# A helical minibinder on an archaeal transposase

The starting design is a 65-residue minibinder whose three helices rest against a mostly helical face of its target, an IS200/IS605 family transposase from a Candidatus Woesearchaeota archaeon. All structures and outcomes here come from computation, and none has been measured.

Target: MENTYLNFNHSIGTNFWHLEWCPKYRYKIFRKEKNKNFCIIALYEAAKRYEIEFKTLNVQEDHLHAVASHLHAVASLPKGMSDVKAVNLLKGFTSFLLFRLVSNFRKRYPKGYLWSQGYFSATVGFSDLEKTIDYVNNQDAHHCLVSN

Starting binder: NIEELAKEFAEKIVEDFEELKKEYLGEIKAAVEDITKEEFAEMKYNVLRKMSELEKEEEKKEEKQ

Predicted starting complex, target first:
């Protein structure tokens, strides 16, 4: 990672984001491991197309009655790309692809919107990157400890 | 062969691709409007291939018990 803070043009710094969003409605669409894997792979394919790099990606199943499925990621965006643009591209592309790969999704989402409107985003500083990655990767472990 | 089957499936889907684009509105349109039929078919093929690889790895683990 030689060029994390190197300036090869007139830009300085990195474009790291903590991103979260969830499927529309409270359906448990990622309970089946196959469907979760389709989502993860589709997200990586979308990221590859738009030059977005997932530092980590975690698709959570609903373990509690009141908690809906969530997608959590730490991503590096191309310089000049906003978090809004990145999320719209990832949501749009994965919806389009997943409705063709997982036929039951279209039956549950007949209007063609797989993902809920809105998302969470926060910038991640370089010094906080590893902690944020660990946080995203250990969501299930922290969840279990709290529910004791 | 799974690779050949995935290509045949992708080519069949490409025939309907322009109609599929018309079904998606609003925020999704920007993500898909510049995707070519060939790119879409390749991406579907890649996802299906990677899913097949995961299933084969799971089968090998079960056989080794």
């Amino acid at each position: 990672m030689e060029n994390t803070y190197l300036n090869f043009n007139h830009s300085i710094g990195t474009n790291f984001w903590h991103l979260e969003w969830c499927p529309k409605y409270r359906y448990k669409i990622f309970r089946k491991e196959k469907n979760k894997n389709f989502c993860i792979i589709a997200l990586y394919e979308a990221a590859k197309r738009y030059e977005i790099e997932f530092k980590t990606l975690n698709v959570q199943e609903d373990h509690l009655h009141a908690v809906a499925s969530h997608l959590h990621a730490v991503a590096s965006l191309p310089k000049g790309m906003s978090d809004v643009k990145a999320v719209n591209l990832l949501k749009g592309f994965t919806s389009f692809l997943l409705f063709r790969l997982v036929s039951n999704f279209r039956k549950r989402y007949p209007k063609g919107y797989l993902w809920s409107q809105g998302y969470f985003s926060a910038t991640v500083g370089f010094s906080d990157l590893e902690k944020t990655i660990d946080y995203v990767n250990n969501q299930d472990a922290h969840h279990c400890l709290v529910s004791n | 062969n799974i690779e050949e089957l995935a290509k045949e499936f992708a080519e069949k889907i490409v025939e309907d691709f322009e109609e599929l684009k018309k079904e998606y509105l609003g925020e999704i349109k920007a993500a898909v409007e510049d995707i070519t039929k060939e790119e879409f078919a390749e991406m579907k093929y890649n996802v299906l291939r990677k899913m097949s690889e995961l299933e084969k790895e799971e089968e090998k683990k079960e056989e080794k018990q």

Binder helices 1 and 2 gather around target Phe96. Ile35, in the binder loop that follows, lies against target Arg49 and Phe93. Binder helix 3 runs across target Phe38, Ile41, Leu97 and Leu101, while its Glu39, Lys50 and Glu55 form salt bridges with target Arg49, Glu45 and Lys34, respectively. Each candidate mutates the running best, initially this design, and is compared with it.

## The start of helix 3 and the loops

What happens when binder phenylalanine 40 changes to tyrosine and methionine 43 to threonine?

Prediction: The candidate ranks better and becomes the running best. Like the phenylalanine, binder Tyr40 touches target Phe96 and Arg100, but it gives up Leu97 and adds a hydrogen bond to Arg100. The shorter binder Thr43 keeps target Phe93, leaves Arg49, and meets Glu45 and Leu97. Either mutation could account for the gain.

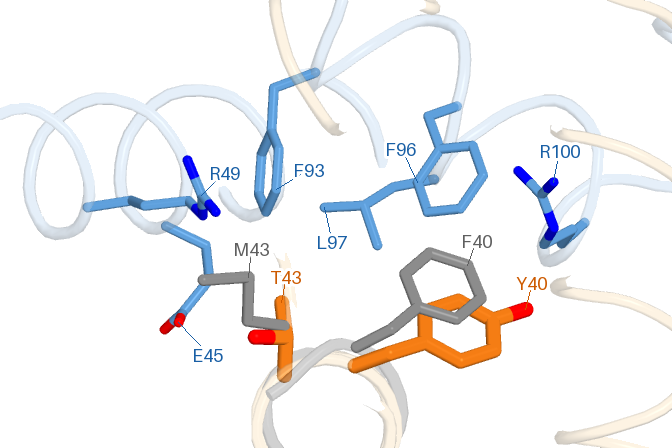
Methionine 43 to threonine and phenylalanine 40 to tyrosine near target Phe93, Leu97 and Arg100, with old side chains gray, new ones orange and target residues blue. These views use one predicted model apiece and draw its polar contacts as dashes; some don't hold up in repeat predictions, and the text doesn't count them.

How does binder lysine 21 to phenylalanine fare with glutamate 39 to tryptophan?

Prediction: The pair is computed to be strongly unfavorable and is dropped. Binder Lys21 has no stable target contact here, whereas Glu39 pairs with target Arg49. Tryptophan cannot supply that negative charge, a plausible cause, but the candidate has no reliable placement to inspect.

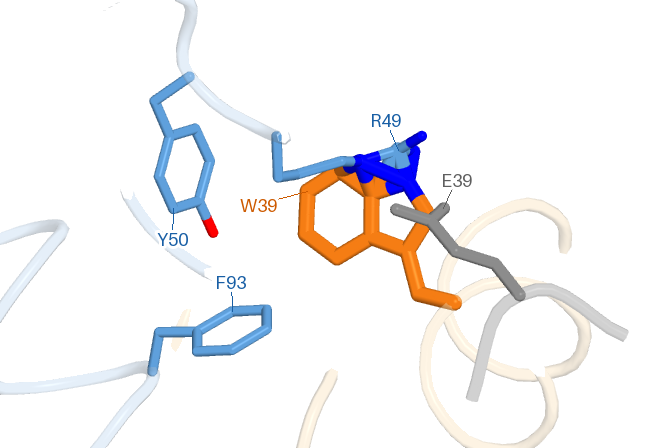
Glutamate 39 to tryptophan beside target Arg49, Tyr50 and Phe93.

What about binder tyrosine 24 to tryptophan and isoleucine 35 to aspartate?

Prediction: This candidate ranks far worse, and its position on the target is uncertain. In the running best, binder Tyr24 touches target Phe99, and Ile35 lies on target Arg49 and Phe93. Extra bulk at 24 or a charge against the aromatic ring at 35 could be responsible.

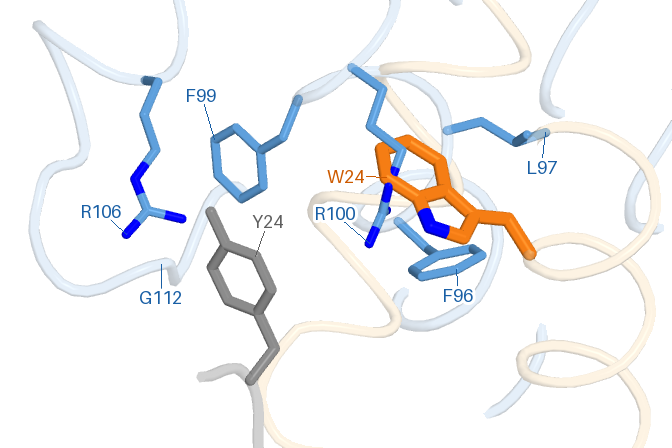
Tyrosine 24 to tryptophan, overlaid on the earlier pose, near target Phe96, Phe99 and Arg100.

What does binder glutamate 39 to aspartate do alone?

Prediction: Predicted binding is greatly reduced, with no dependable bound arrangement. Aspartate keeps the charge but is one carbon shorter, which suggests that the salt bridge to target Arg49 needs glutamate's reach. Binder Glu39 stays.

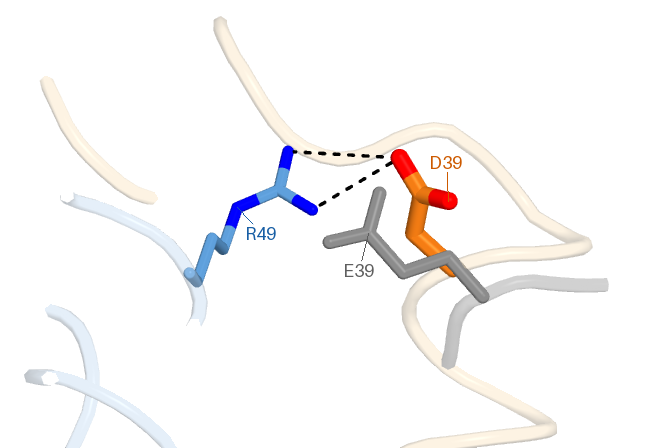
Glutamate 39 to aspartate beside target Arg49.

## Around target Arg100 and Tyr113

What follows from binder isoleucine 13 to leucine, tyrosine 24 to alanine and tyrosine 40 to phenylalanine?

Prediction: The combination is computed to be favorable and becomes the running best. Binder Leu13 grazes target Arg100, where isoleucine made no lasting contact, and Ala24 lets go of target Phe99. Binder Phe40 regains target Leu97 and loses the hydrogen bond to Arg100. Elsewhere, binder Ile28 reaches target Tyr113, and binder Asp34 loses a salt bridge to target Arg49. No mutation can be singled out, but both tyrosines appear dispensable.

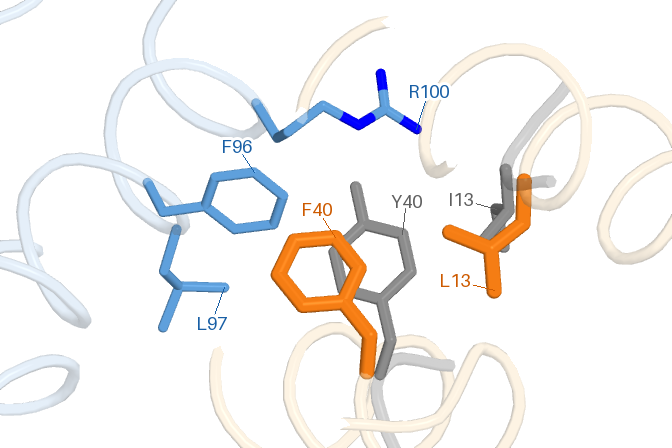
Tyrosine 40 to phenylalanine and isoleucine 13 to leucine near target Phe96, Leu97 and Arg100.

Where do binder leucine 25 to phenylalanine and glutamate 39 to asparagine lead?

Prediction: The candidate ranks far worse, has no trustworthy pose and is set aside. Binder Leu25, in a loop, rests on target Tyr113, and a larger ring might fit poorly there. Asparagine at 39 lacks both the length and the charge that glutamate offers target Arg49, which may be explanation enough.

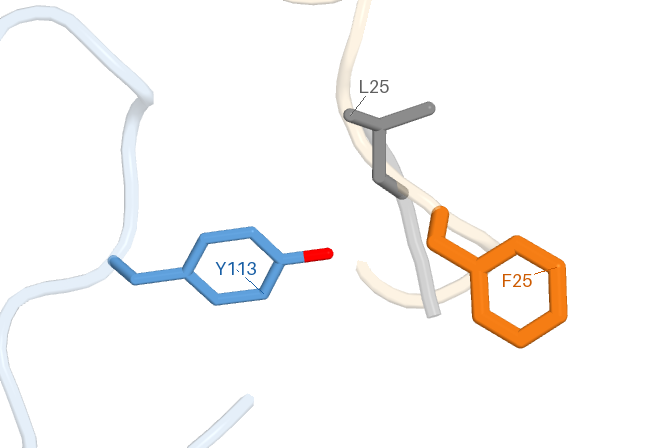
Leucine 25 to phenylalanine, overlaid on the earlier pose, beside target Tyr113.

What is the effect of binder lysine 44 to leucine?

Prediction: Predicted binding is greatly improved, making this the running best. The lysine touches target Leu101 but holds a positive charge close to target Arg100. Leucine keeps Leu101 and adds target Leu97, so the gain probably combines relief from repulsion with better nonpolar packing. Binder Leu13 also forms a backbone hydrogen bond to target Arg100, while binder Ile28 leaves target Tyr113.

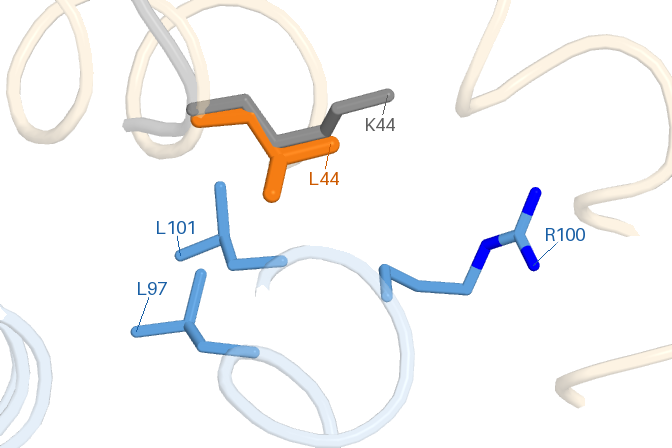
Lysine 44 to leucine among target Leu97, Arg100 and Leu101.

How do binder leucine 13 to proline and glutamate 39 to threonine compare?

Prediction: Together they are computed to be strongly unfavorable and are discarded. Proline, which tends to disrupt helices, loses the backbone hydrogen bond to target Arg100, and threonine only brushes target Arg49 in place of the salt bridge. Binder Leu20 and Phe40 also leave target Arg100. New contacts from binder Leu44 to that arginine and from binder Leu48 to target Phe38 evidently do not compensate.

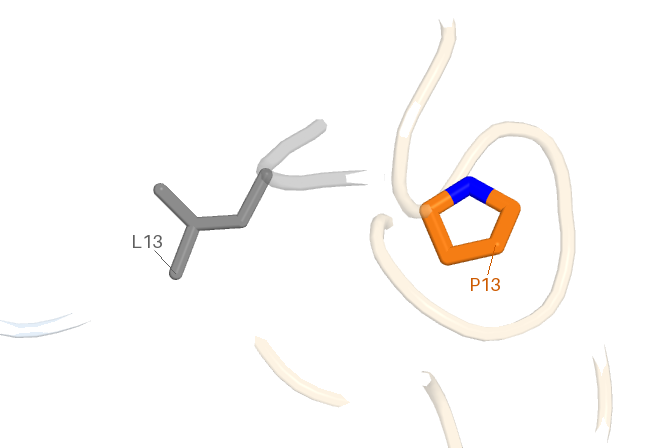
Leucine 13 to proline, with the old binder overlaid on the new pose and no target residue near enough to draw.

What comes of binder isoleucine 35 to glutamine with phenylalanine 40 to serine?

Prediction: The candidate ranks far worse and cannot be placed with confidence. In the running best, binder Ile35 covers target Arg49 and Phe93, and Phe40 covers target Phe96, Leu97 and Arg100. Polar replacements probably suit this largely nonpolar patch poorly, though their separate costs are unknown.

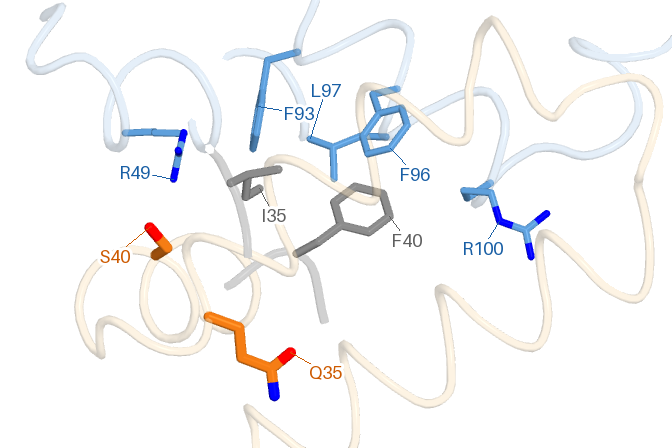
Phenylalanine 40 to serine and isoleucine 35 to glutamine, overlaid on the earlier pose, near target Arg49, Phe93 and Phe96.

And binder glutamate 23 to aspartate, leucine 25 to alanine and leucine 44 to asparagine?

Prediction: Predicted binding is reduced, so the running best stands. Neither acid at binder position 23 holds a steady contact. Binder Ala25 replaces a light touch on target Tyr113 with a backbone hydrogen bond, and binder Ile28 returns to that tyrosine, while binder Glu27 leaves target Lys91. Binder Asn44 keeps target Leu101 but loses Leu97. As with lysine, a polar side chain at 44 may cover these leucines poorly, although the other mutations could contribute.

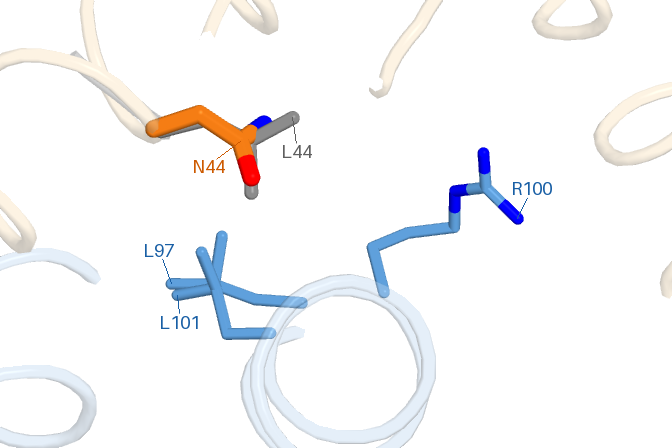
Leucine 44 to asparagine near target Leu97, Arg100 and Leu101.

## Along the flanks of the interface

Does binder lysine 21 to isoleucine make a difference?

Prediction: Predicted binding is essentially unchanged, and the mutation is not kept. Isoleucine settles against target Phe96, which the lysine only skims. Other binder residues already surround that ring, so more coverage may add little.

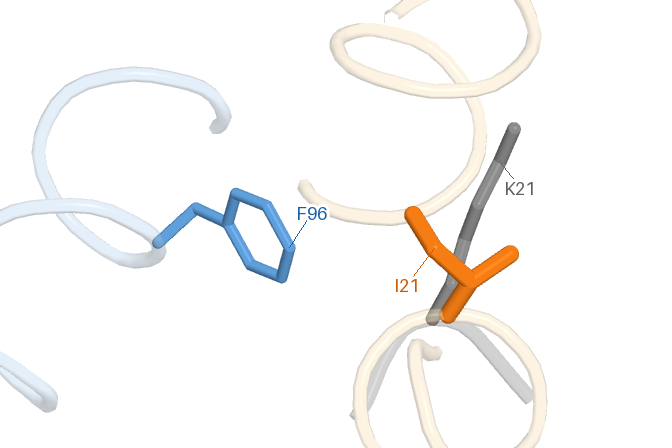
Lysine 21 to isoleucine beside target Phe96.

What results from binder glutamate 27 to arginine and methionine 51 to phenylalanine?

Prediction: The candidate ranks about the same and is not adopted. Binder Arg27 keeps target Lys91 and Gly92 and adds a hydrogen bond to target Gln117, but brings a like charge near Lys91, so the effects may cancel. Binder Phe51 touches the same target residues as methionine: Lys34, Asn37, Phe38 and Ile41.

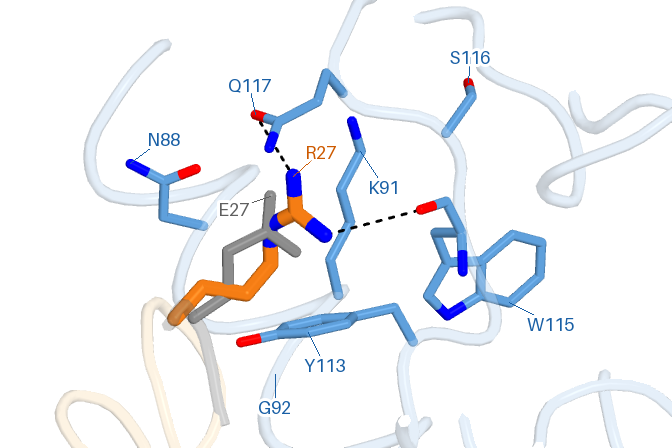
Glutamate 27 to arginine near target Lys91, Gly92 and Gln117.

How does binder isoleucine 35 to glutamate turn out?

Prediction: It is computed to be strongly unfavorable, so isoleucine stays. Glutamate still touches target Arg49 and Phe93 and even adds a salt bridge to the arginine, while binder Phe40 gains target Phe93. The contacts alone do not explain the drop. A likely cost is pulling a charged group out of water and against a nonpolar ring, which also fits the result with aspartate.

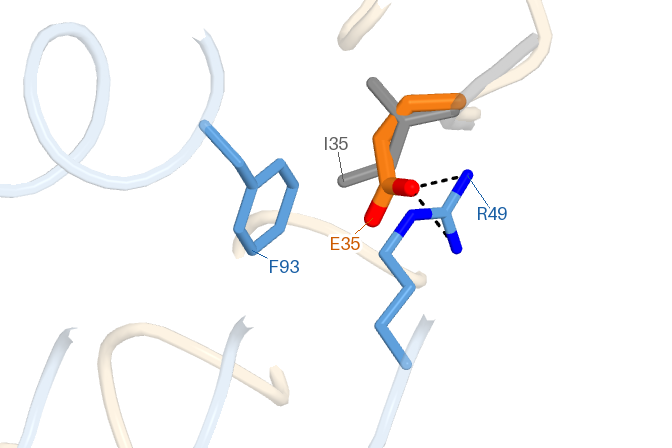
Isoleucine 35 to glutamate beside target Arg49 and Phe93.

## Helix 2 and the middle of helix 3

What happens with binder isoleucine 28 to alanine and methionine 51 to glutamine?

Prediction: The pair is computed to be roughly neutral and is not carried forward. Binder Ala28 keeps target Phe96 but loses Gly92 and Ser95, and binder Gln51 keeps methionine's partners except target Asn37. Binder Phe17 leaves target Phe96, and binder Ala31 leaves target Leu89. These losses may be offset by binder Glu27, which now hydrogen-bonds to target Ser95 and touches Tyr113.

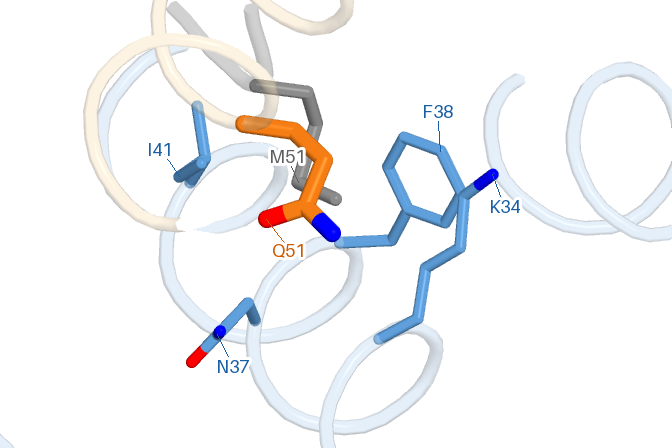
Methionine 51 to glutamine near target Lys34, Asn37, Phe38 and Ile41.

How do binder isoleucine 28 to valine and valine 47 to isoleucine perform?

Prediction: The candidate ranks about level with the running best, which stays. Binder Val28 holds target Gly92 and Phe96 but loses Ser95. Binder Ile47 keeps valine's contacts with target Phe38, Ile41 and Leu101 and extends to Ala42, Glu45 and Leu97. A gain and a loss may balance, or both mutations may matter little.

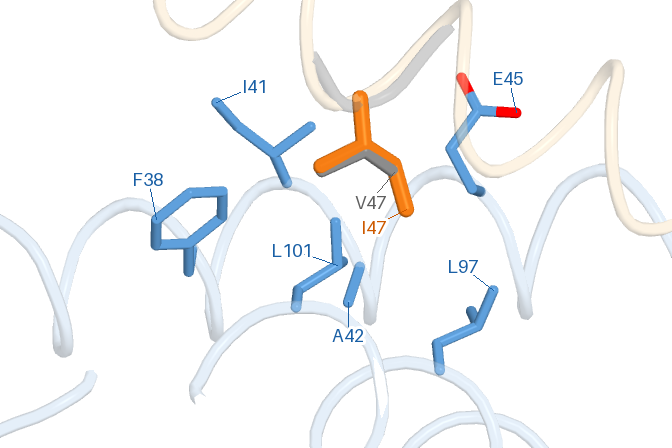
Valine 47 to isoleucine among target Phe38, Ile41, Ala42, Glu45, Leu97 and Leu101.

What does binder valine 32 to methionine bring?

Prediction: Predicted binding is reduced, and valine is retained. Methionine keeps target Phe96 and reaches Phe93, as binder Phe40 now does too. However, target Arg100 loses its backbone hydrogen bond with binder Leu13 and its contact with binder Phe40. The longer side chain may nudge the binder out of its fit.

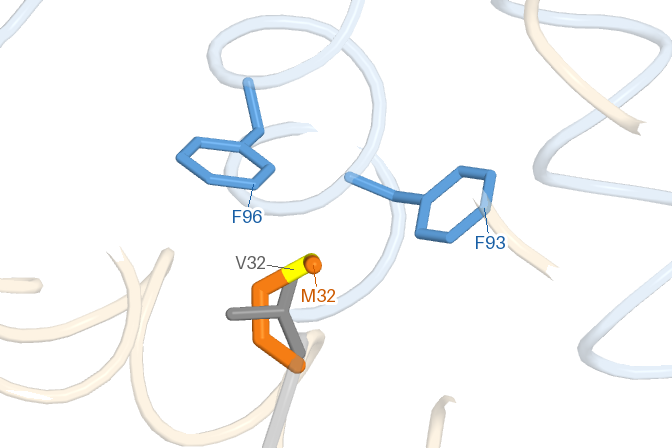
Valine 32 to methionine beside target Phe93 and Phe96.

What about binder isoleucine 35 to leucine with valine 47 to isoleucine?

Prediction: The candidate ranks better and becomes the running best. Binder Leu35 keeps target Arg49 and Phe93 and adds Phe96, while binder Ile47 again extends to target Ala42, Glu45 and Leu97. Since Ile47 brings no net gain alongside Val28, Leu35 may be the difference, but neither mutation is tested alone.

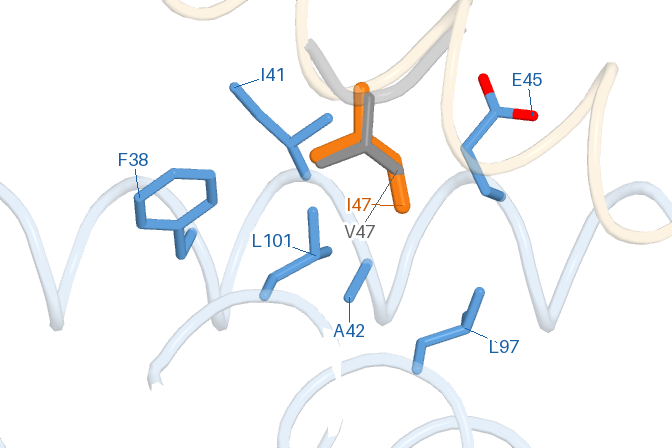
Valine 47 to isoleucine, in the candidate with leucine 35, near target Phe38, Ile41, Leu97 and Leu101.

## The complex as a whole

That last candidate is the overall best. It ranks far better than the start, and its interface is predicted with confidence. It differs from the starting binder at Leu13, Ala24, Leu35, Thr43, Leu44 and Ile47.

Final binder: NIEELAKEFAEKLVEDFEELKKEALGEIKAAVEDLTKEEFAETLYNILRKMSELEKEEEKKEEKQ

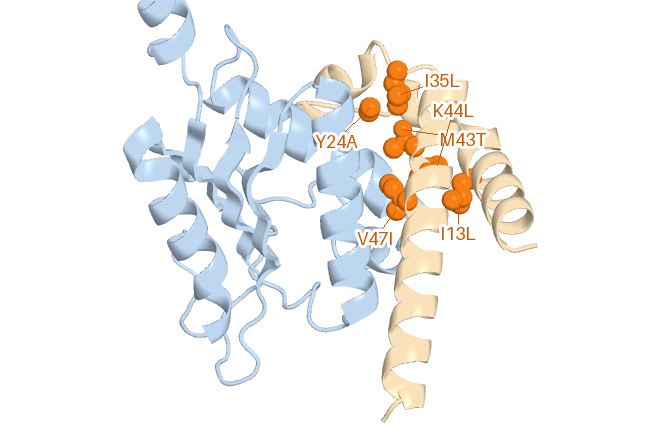
The final complex, with the target pale blue, the binder pale orange and the side chains that differ from the start as orange spheres.

## What this target wants

The predictions favor nonpolar side chains over target Phe93, Phe96, Leu97 and Leu101: leucine or isoleucine at binder position 35, a compact valine at 32, an aromatic ring at 40 and leucine at 44. In the best design, binder Thr43 joins this patch and Ile47 extends it toward target Phe38 and Ile41, though neither has a separately established benefit. Binder positions 21, 27, 28 and 51 appear more forgiving.

At the two target arginines, the predictions favor glutamate at binder position 39, facing Arg49, and an uncharged side chain at 44, beside Arg100. They argue against shortening or neutralizing Glu39, putting a charged or polar group at 35, and lengthening Val32 to methionine. An added contact, even a salt bridge, does not by itself mean better predicted binding.